# Antibody swaps against a bacterial DUF2922 domain-containing protein

Target sequence: MGERRFFKVLVYEGGEEPKVEVTVPLKLAKWALKILPVVKGEVEKHADLDFESLKELLEEGFNELEELEPLDLVKVNDGDTRVRIAIE

Starting antibody Fv, numbered sequentially along each chain: VH: QVQLQESGPGLVAPSQSLSITCTVSGFSLTHFSVNWVRQPPGKGLEWLGMIDTQGRTGYNSALKSRLSISKDNSKSQVFLKMNSLHTDDTARYYCARLTFMAFQYWGQGTTLTVSS VL: DIVLTQSPASLSASVGETVTITCRASGNVGKHFAWYQQKQGKSPQLLVYYAKFLFDGVPSRFSGSGSGTQYSLKINSLQPEDFGSYYCQHGTGTPSTFGGGTKLEIK

In silico complex, binder last:
């Protein structure tokens, strides 16, 4: 019985609970980034994030992803908005 | 908690050999590559070599003839051996874990002094 | 082998200033580029990987940029804890190399 690992995108707007929460199994993370345009749009509203480079990094390091310790890849704080992209 | 720790002899005479051990915890050597880097006193960082998840090695071309890197996955240890030591090999020696093509975690380093 | 030419070799600045450190590669290294900070007597610490991503815990006043053969680390609004040495580093493959370093000192 294996522990499931997740790729998460979280957007907070002034509270402790995320307004946007996308959670996918880690093995699907690079695929999910290709088909989740609302996540890209919402993140880019709050962060100058090179989403193409992030996608490339995840694709190149796919085999490392499942073995990583929990890690925040992106954290943005902009006024009341917080964006977190993480491996859990 | 990912940790790396180097241990070595401290002081060695010229022409002898160095053996330094990197003991890792919080991750498996079958999942991550480990690299060796040294820093002479007051100088910059110099990459020495690496060993990958499958046991394949790569070395700094200027030092390749004197270096050997090996590991024991079951003991969580990586070994650096350097032959024919010179006083110029005096440095602090680090091991570091490679993740996403960068050295995310470093040991505290161990100092080697090569002196007669 | 790829040679990294890091500049300046030393830099004096005041708290609150913005500084930029540059690194030029002798050939295209892509996005496999990193920056490290080293304080006196300590191990290097990763700041930036994949040319522009900040490692966990690194303050947002740090930013990395560049592509191809030209890369920069920018530090906005310097703080007292930012003084120390900085190193660029390319890629993995063989060989991996470091720039010569930049010592950032308080003015």
């Amino acid at each position: 019985m294996g522990e499931r690992r997740f790729f998460k995108v979280l957007v907070y707007e002034g509270g402790e609970e995320p307004k946007v929460e996308v959670t996918v199994p880690l093995k699907l993370a690079k695929w999910a980034l290709k088909i989740l345009p609302v996540v890209k749009g919402e993140v880019e509203k709050h962060a100058d994030l090179d989403f193409e480079s992030l996608k490339e990094l995840l694709e190149e390091g796919f085999n490392e992803l499942e073995e990583l310790e929990p890690l925040d890849l992106v954290k943005v704080n902009d006024g009341d908005t917080r964006v977190r992209i993480a491996i859990e | 908690q990912v940790q790396l720790q180097e241990s070595g002899p401290g002081l060695v005479a010229p022409s002898q050999s160095l053996s330094i051990t990197c003991t890792v915890s919080g991750f498996s050597l079958t999942h991550f590559s480990v690299n060796w880097v040294r820093q002479p006193p007051g100088k910059g960082l110099e990459w020495l070599g690496m060993i990958d998840t499958q046991g394949r090695t790569g070395y700094n071309s200027a030092l390749k003839s004197r270096l050997s890197i090996s590991k024991d996955n079951s003991k969580s240890q990586v070994f650096l051996k350097m032959n024919s030591l010179h006083t110029d090999d005096t440095a602090r020696y680090y091991c570091a874990r490679l993740t996403f093509m960068a050295f995310q975690y470093w040991g505290q380093g161990t100092t080697l002094t090569v002196s007669s | 082998d790829i040679v990294l030419t890091q500049s300046p070799a030393s830099l004096s600045a005041s708290v609150g200033e913005t500084v930029t450190i540059t690194c030029r590669a002798s050939g295209n290294v892509g996005k496999h580029f990193a920056w490290y900070q080293q304080k006196q007597g300590k191990s290097p610490q990763l700041l930036v990987y994949y040319a522009k991503f900040l490692f966990d815990g690194v303050p947002s006043r740090f930013s990395g940029s560049g592509s191809g053969t030209q890369y920069s680390l920018k530090i906005n609004s310097l703080q007292p804890e930012d003084f120390g040495s900085y190193y660029c580093q390319h890629g993995t493959g063989t060989p991996s190399t470091f720039g010569g370093g930049t010592k950032l000192e308080i003015k």

All structures and binding changes here are computed predictions, not laboratory measurements.

## Round 1: H to Y at heavy position 31

Does this swap strengthen, weaken or preserve binding?

Prediction: It weakens it greatly. Heavy H31, in CDR-H1, hydrogen-bonds to and rests against target E67. With the larger Y, no reliable pose emerges, so the cause is uncertain. The starting design remains the incumbent.

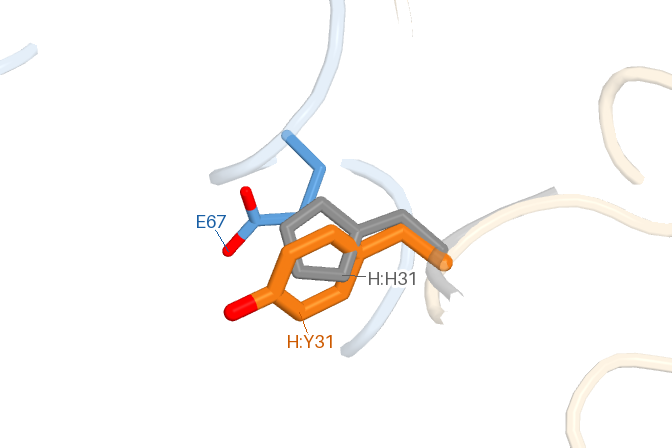
Heavy H to Y at position 31, laid onto the incumbent's pose near target E67, with the old side chain gray, the new orange and target residues blue. Dashes in these pictures mark polar contacts in a single prediction; the discussion ignores those that don't recur across predictions.

## Round 2: F to A at heavy position 32, F to P at light position 55

True or false: these swaps boost affinity.

Prediction: False; affinity falls sharply. Heavy F32 lies against target E67 and L68, while light F55 only grazes target L71. A removes a ring and P constrains the backbone, but without a dependable pose neither can be singled out. Both are dropped.

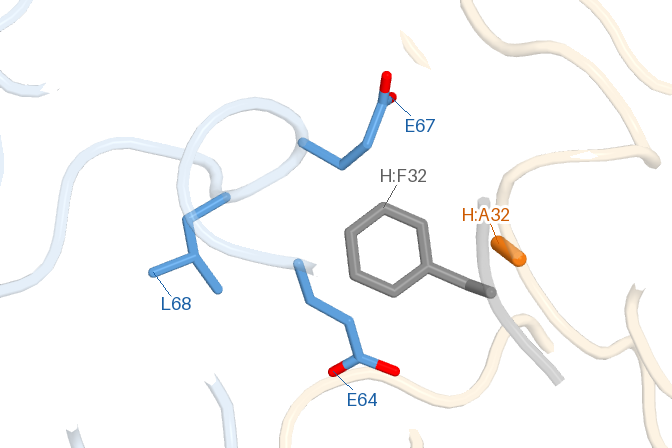
Heavy F to A at position 32, with target E64, E67 and L68.

## Round 3: M to F at heavy position 101

Does binding go down after this swap?

Prediction: No, it goes up. Heavy M101, in CDR-H3, has no consistent target contact, whereas F settles against target L57 and E60. A rigid ring plausibly covers this helix surface better than a flexible chain. Heavy V2 also gains contact with target E69. This becomes the incumbent.

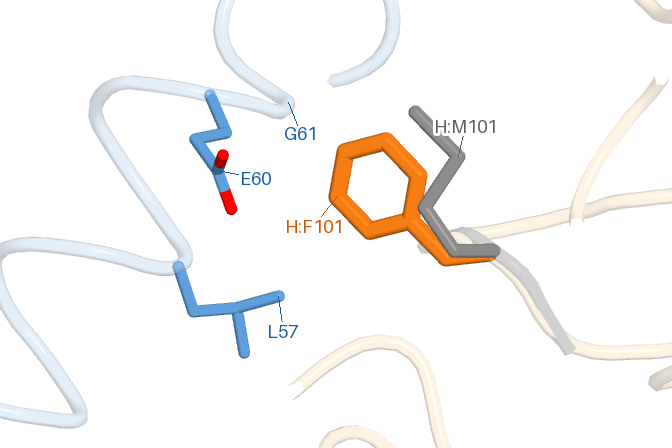
Heavy M to F at position 101, with target L57, E60 and G61.

## Round 4: F to Y at heavy position 100

How would this swap change the interaction?

Prediction: It would weaken it severely. Heavy F100 nestles among target L57, G61, E64, L65, L68 and L73. Y yields no trustworthy pose; its hydroxyl may be hard to bury among leucines. F stays.

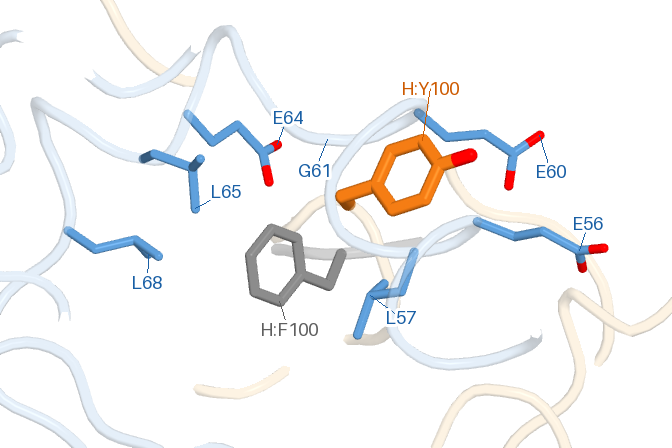
Heavy F to Y at position 100, laid onto the incumbent's pose among target E56, L57, E60, G61, E64, L65 and L68.

## Round 5: F to L at heavy position 32, R to H at heavy position 97

Is binding stronger, weaker or unchanged with these swaps?

Prediction: Much weaker. Heavy F32 covers target E64, E67 and L68, and heavy R97 forms a salt bridge with target E69. H is shorter and usually neutral, so it probably cannot replace that bridge. The pose is unresolved, either swap could be responsible, and the incumbent stays.

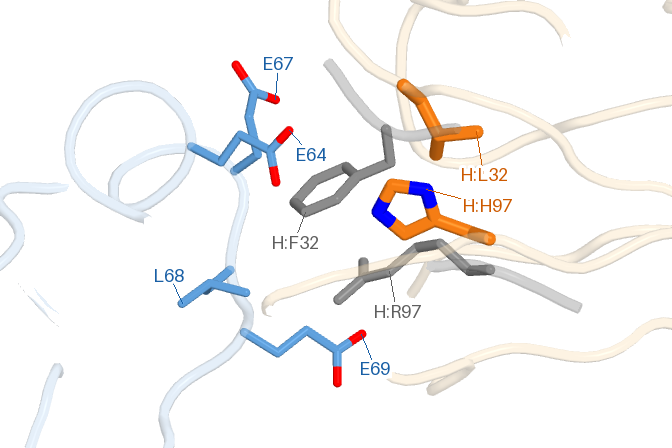
Heavy F to L at position 32 and R to H at position 97, with target E64, E67, L68 and E69.

## Round 6: L to V at heavy position 98, Q to D at heavy position 104

True or false: this pair raises affinity.

Prediction: False; affinity drops steeply. Heavy L98 merely brushes target E64, and heavy Q104 target E69 and L71. Such faint contacts do not explain the loss, and the variant has no reliable pose. Repulsion between D and target E69 is one possibility. Neither swap is kept.

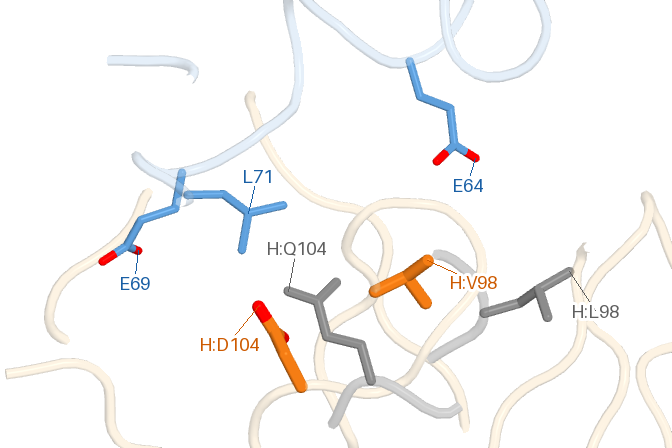
Heavy L to V at position 98 and Q to D at position 104, with target E64, E69 and L71.

## Round 7: T to L at heavy position 99, H to F at light position 32

Do these swaps lower binding?

Prediction: Yes, by a wide margin. Heavy T99 skims target E64 and L68, while light H32, in CDR-L1, hydrogen-bonds to target E60. F cannot make that bond, and L may crowd CDR-H3, but no credible pose confirms either idea. The incumbent holds.

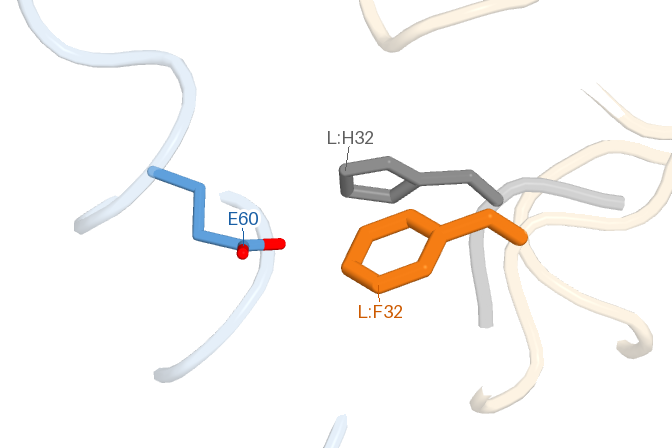
Light H to F at position 32, laid onto the incumbent's pose near target E60.

## Round 8: F to H at heavy position 32, F to W at light position 53

What would these swaps do to the interaction?

Prediction: They would weaken it greatly. Heavy H32 keeps target E67 but loses E64 and L68. Light W53, in CDR-L2, gains target L49 and a hydrogen bond to S53 but loses V74. Elsewhere, heavy F100 leaves target L73, and light K31 loses its bond to target S53. Lost nonpolar contact may outweigh the gains. Both are discarded.

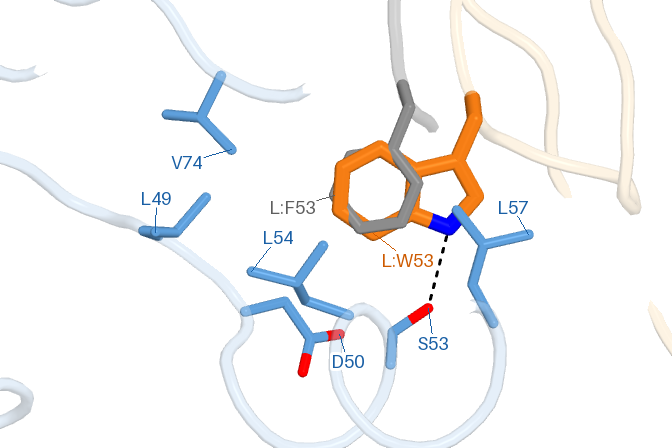
Light F to W at position 53, with target L49, D50, S53, L54, L57 and V74.

## Round 9: H to Y at heavy position 31, F to L at heavy position 100

Does this pair strengthen, weaken or preserve binding?

Prediction: It weakens it. Heavy Y31 touches target E67 without the former hydrogen bond. Heavy L100 keeps target L57, L68 and the backbone bond to E64, but gives up G61, L65 and L73. The smaller side chain seems to underfill the site, though both swaps may contribute. The incumbent stays.

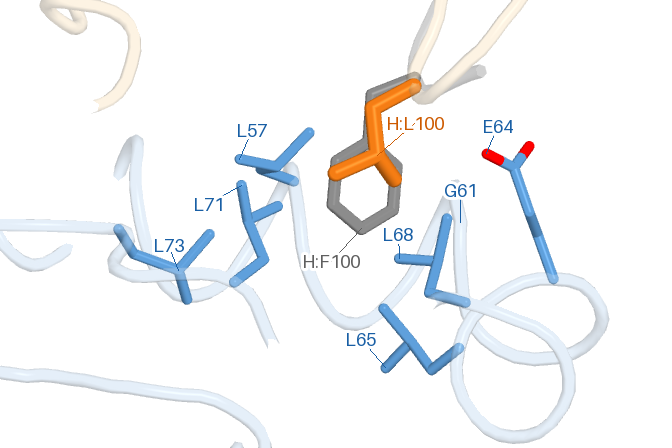
Heavy F to L at position 100, with target L57, G61, E64, L65, L68, L71 and L73.

## Round 10: Y to L at heavy position 105

True or false: this swap boosts affinity.

Prediction: False; affinity stays about level. Heavy Y105 hydrogen-bonds to and leans on target E69, which L scarcely reaches. Heavy T99 meanwhile gains contact with target L68. The bond appears dispensable, perhaps because heavy R97 also engages target E69. The incumbent keeps Y.

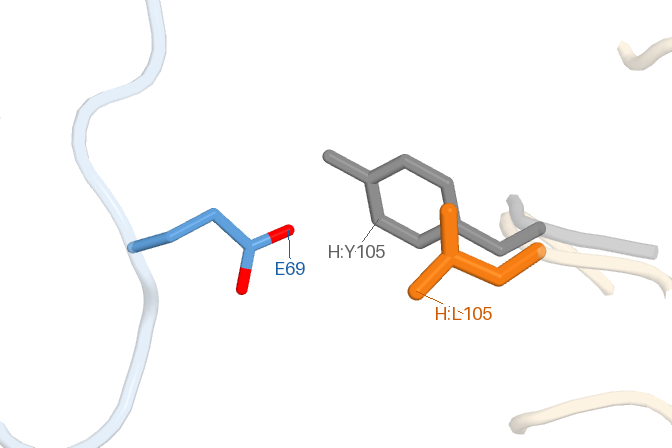
Heavy Y to L at position 105, with target E69.

## Round 11: T to V at heavy position 99, H to R at light position 32

Does binding fall after these swaps?

Prediction: No, it rises. Heavy V99, a nonpolar residue shaped like T, sits against target L68, which T only grazes. Light R32 turns the hydrogen bond with target E60 into a salt bridge. Both changes suit their partners, so credit cannot be divided. Although heavy F32, F100 and F101 lose target E64, L73 and L57 respectively, this becomes the incumbent.

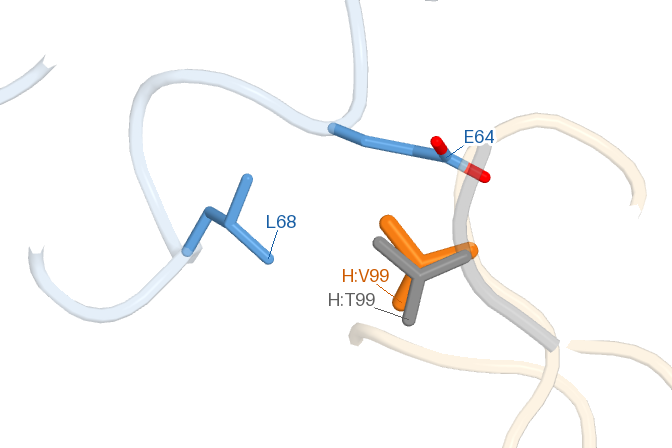
Heavy T to V at position 99, with target E64 and L68.

## Round 12: F to R at heavy position 101, Y to E at light position 49

How would this pair change the interaction?

Prediction: It would weaken it sharply, and the incumbent stays. Heavy R101 keeps contact with target E60 and adds a salt bridge. Light Y49, a framework residue, skims target L57, L71, D72 and L73, whereas E finds no stable contact. Light Y50 also stops resting on target E60. A negative charge near leucines and target D72 may be costly, but the swaps are not tested separately.

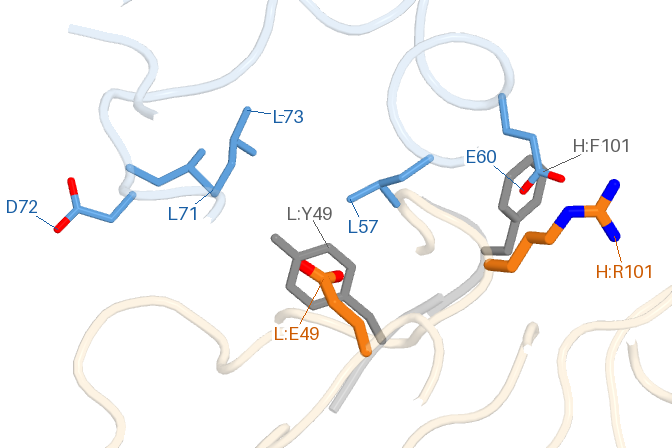
Heavy F to R at position 101 and light Y to E at position 49, with target L57, E60, L71, D72 and L73.

## Round 13: H to Y at heavy position 31, Y to V at light position 49

Is binding stronger, weaker or unchanged with this pair?

Prediction: Stronger. Heavy Y31 trades the hydrogen bond to target E67 for contact with both E64 and E67, and light V49 settles on target L73. The pose shifts: heavy F32 and V99 reach target F62, and heavy F100 moves its backbone bond from target E64 to G61. Light K31 and R32 lose their salt bridges to target E56 and E60.

The smaller V may make room for this shift. Since heavy Y31 fares badly alone in round 1, its effect appears to depend on its surroundings. Both swaps enter the incumbent.

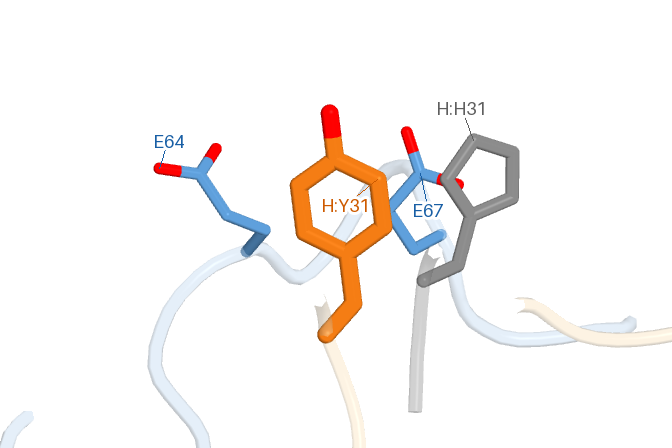
Heavy H to Y at position 31, with target E64 and E67.

## Round 14: F to L at heavy position 100

True or false: this swap now raises affinity.

Prediction: False; affinity plunges. Heavy L100 retains target L57, G61, L65 and L68 but loses L58, F62, L71 and L73. The pose shifts, restoring the earlier salt bridges while heavy F32 and V99 leave target F62. This lone swap suggests that the ring anchors the newer pose, and that the bridges cannot compensate. F stays.

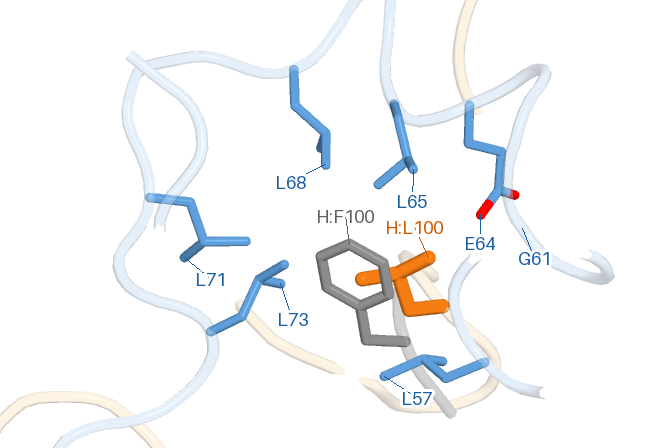
Heavy F to L at position 100, with target L57, G61, E64, L65, L68, L71 and L73.

## Round 15: F to L at heavy position 100, V to Y at light position 49

Does binding go down with these swaps?

Prediction: Yes, it goes down. Heavy L100 lies against only target L57, G61 and L65, and light Y49 just brushes the L73 that V rests on. Again the salt bridges return and the target F62 contacts vanish. The loss is milder than in round 14, suggesting that light V49 helps only alongside heavy F100. The incumbent holds.

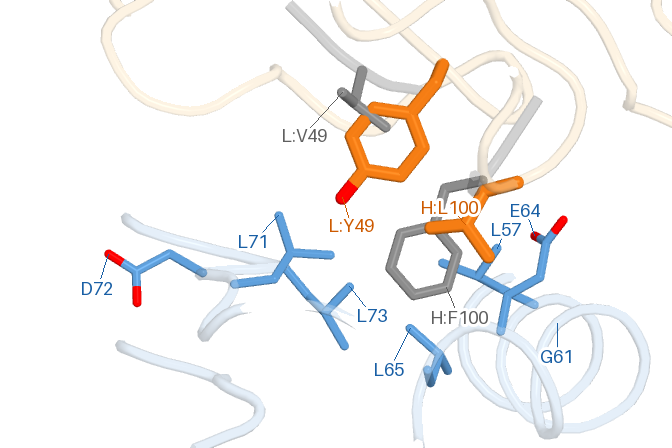
Heavy F to L at position 100 and light V to Y at position 49, with target L57, G61, E64, L65, L71, D72 and L73.

## What this target wants

The best design is the round 13 incumbent, carrying heavy Y31, V99 and F101 with light R32 and V49. It is predicted to bind far better than the start, with moderate confidence in its modelled interface.

Final sequence: VH: QVQLQESGPGLVAPSQSLSITCTVSGFSLTYFSVNWVRQPPGKGLEWLGMIDTQGRTGYNSALKSRLSISKDNSKSQVFLKMNSLHTDDTARYYCARLVFFAFQYWGQGTTLTVSS VL: DIVLTQSPASLSASVGETVTITCRASGNVGKRFAWYQQKQGKSPQLLVVYAKFLFDGVPSRFSGSGSGTQYSLKINSLQPEDFGSYYCQHGTGTPSTFGGGTKLEIK

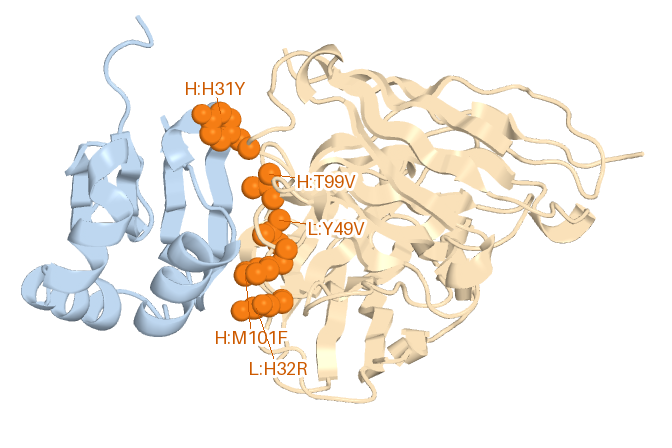
The whole final complex, with the target pale blue, the binder pale orange and side chains that differ from the start as orange spheres.

Above all, the predictions favor F at heavy position 100, filling the hydrophobic site around target L57, L58, F62, L65, L68, L71 and L73. They favor rings beside it, with heavy F101 on target L57, E60 and G61, and heavy F32 on target F62, E67 and L68. Compact, nonpolar heavy V99 and light V49, together with heavy Y31, are supported only in combination with other swaps. Light F53 extends the contact onto the target's strands at L73, V74, K75 and I85.

Around this core, the predictions favor positive or hydrogen-bonding partners for acidic residues. Heavy R97 pairs with target E69, light K31 with target D50, and light R32 and Y50 with target E56. Heavy position 105 tolerates L.

They disfavor Y or L at heavy position 100 and, less certainly because the swaps come in pairs, replacing heavy F32 or placing acids at heavy position 104 or light position 49. Extra salt bridges are not predicted to make up for a poorly filled hydrophobic site.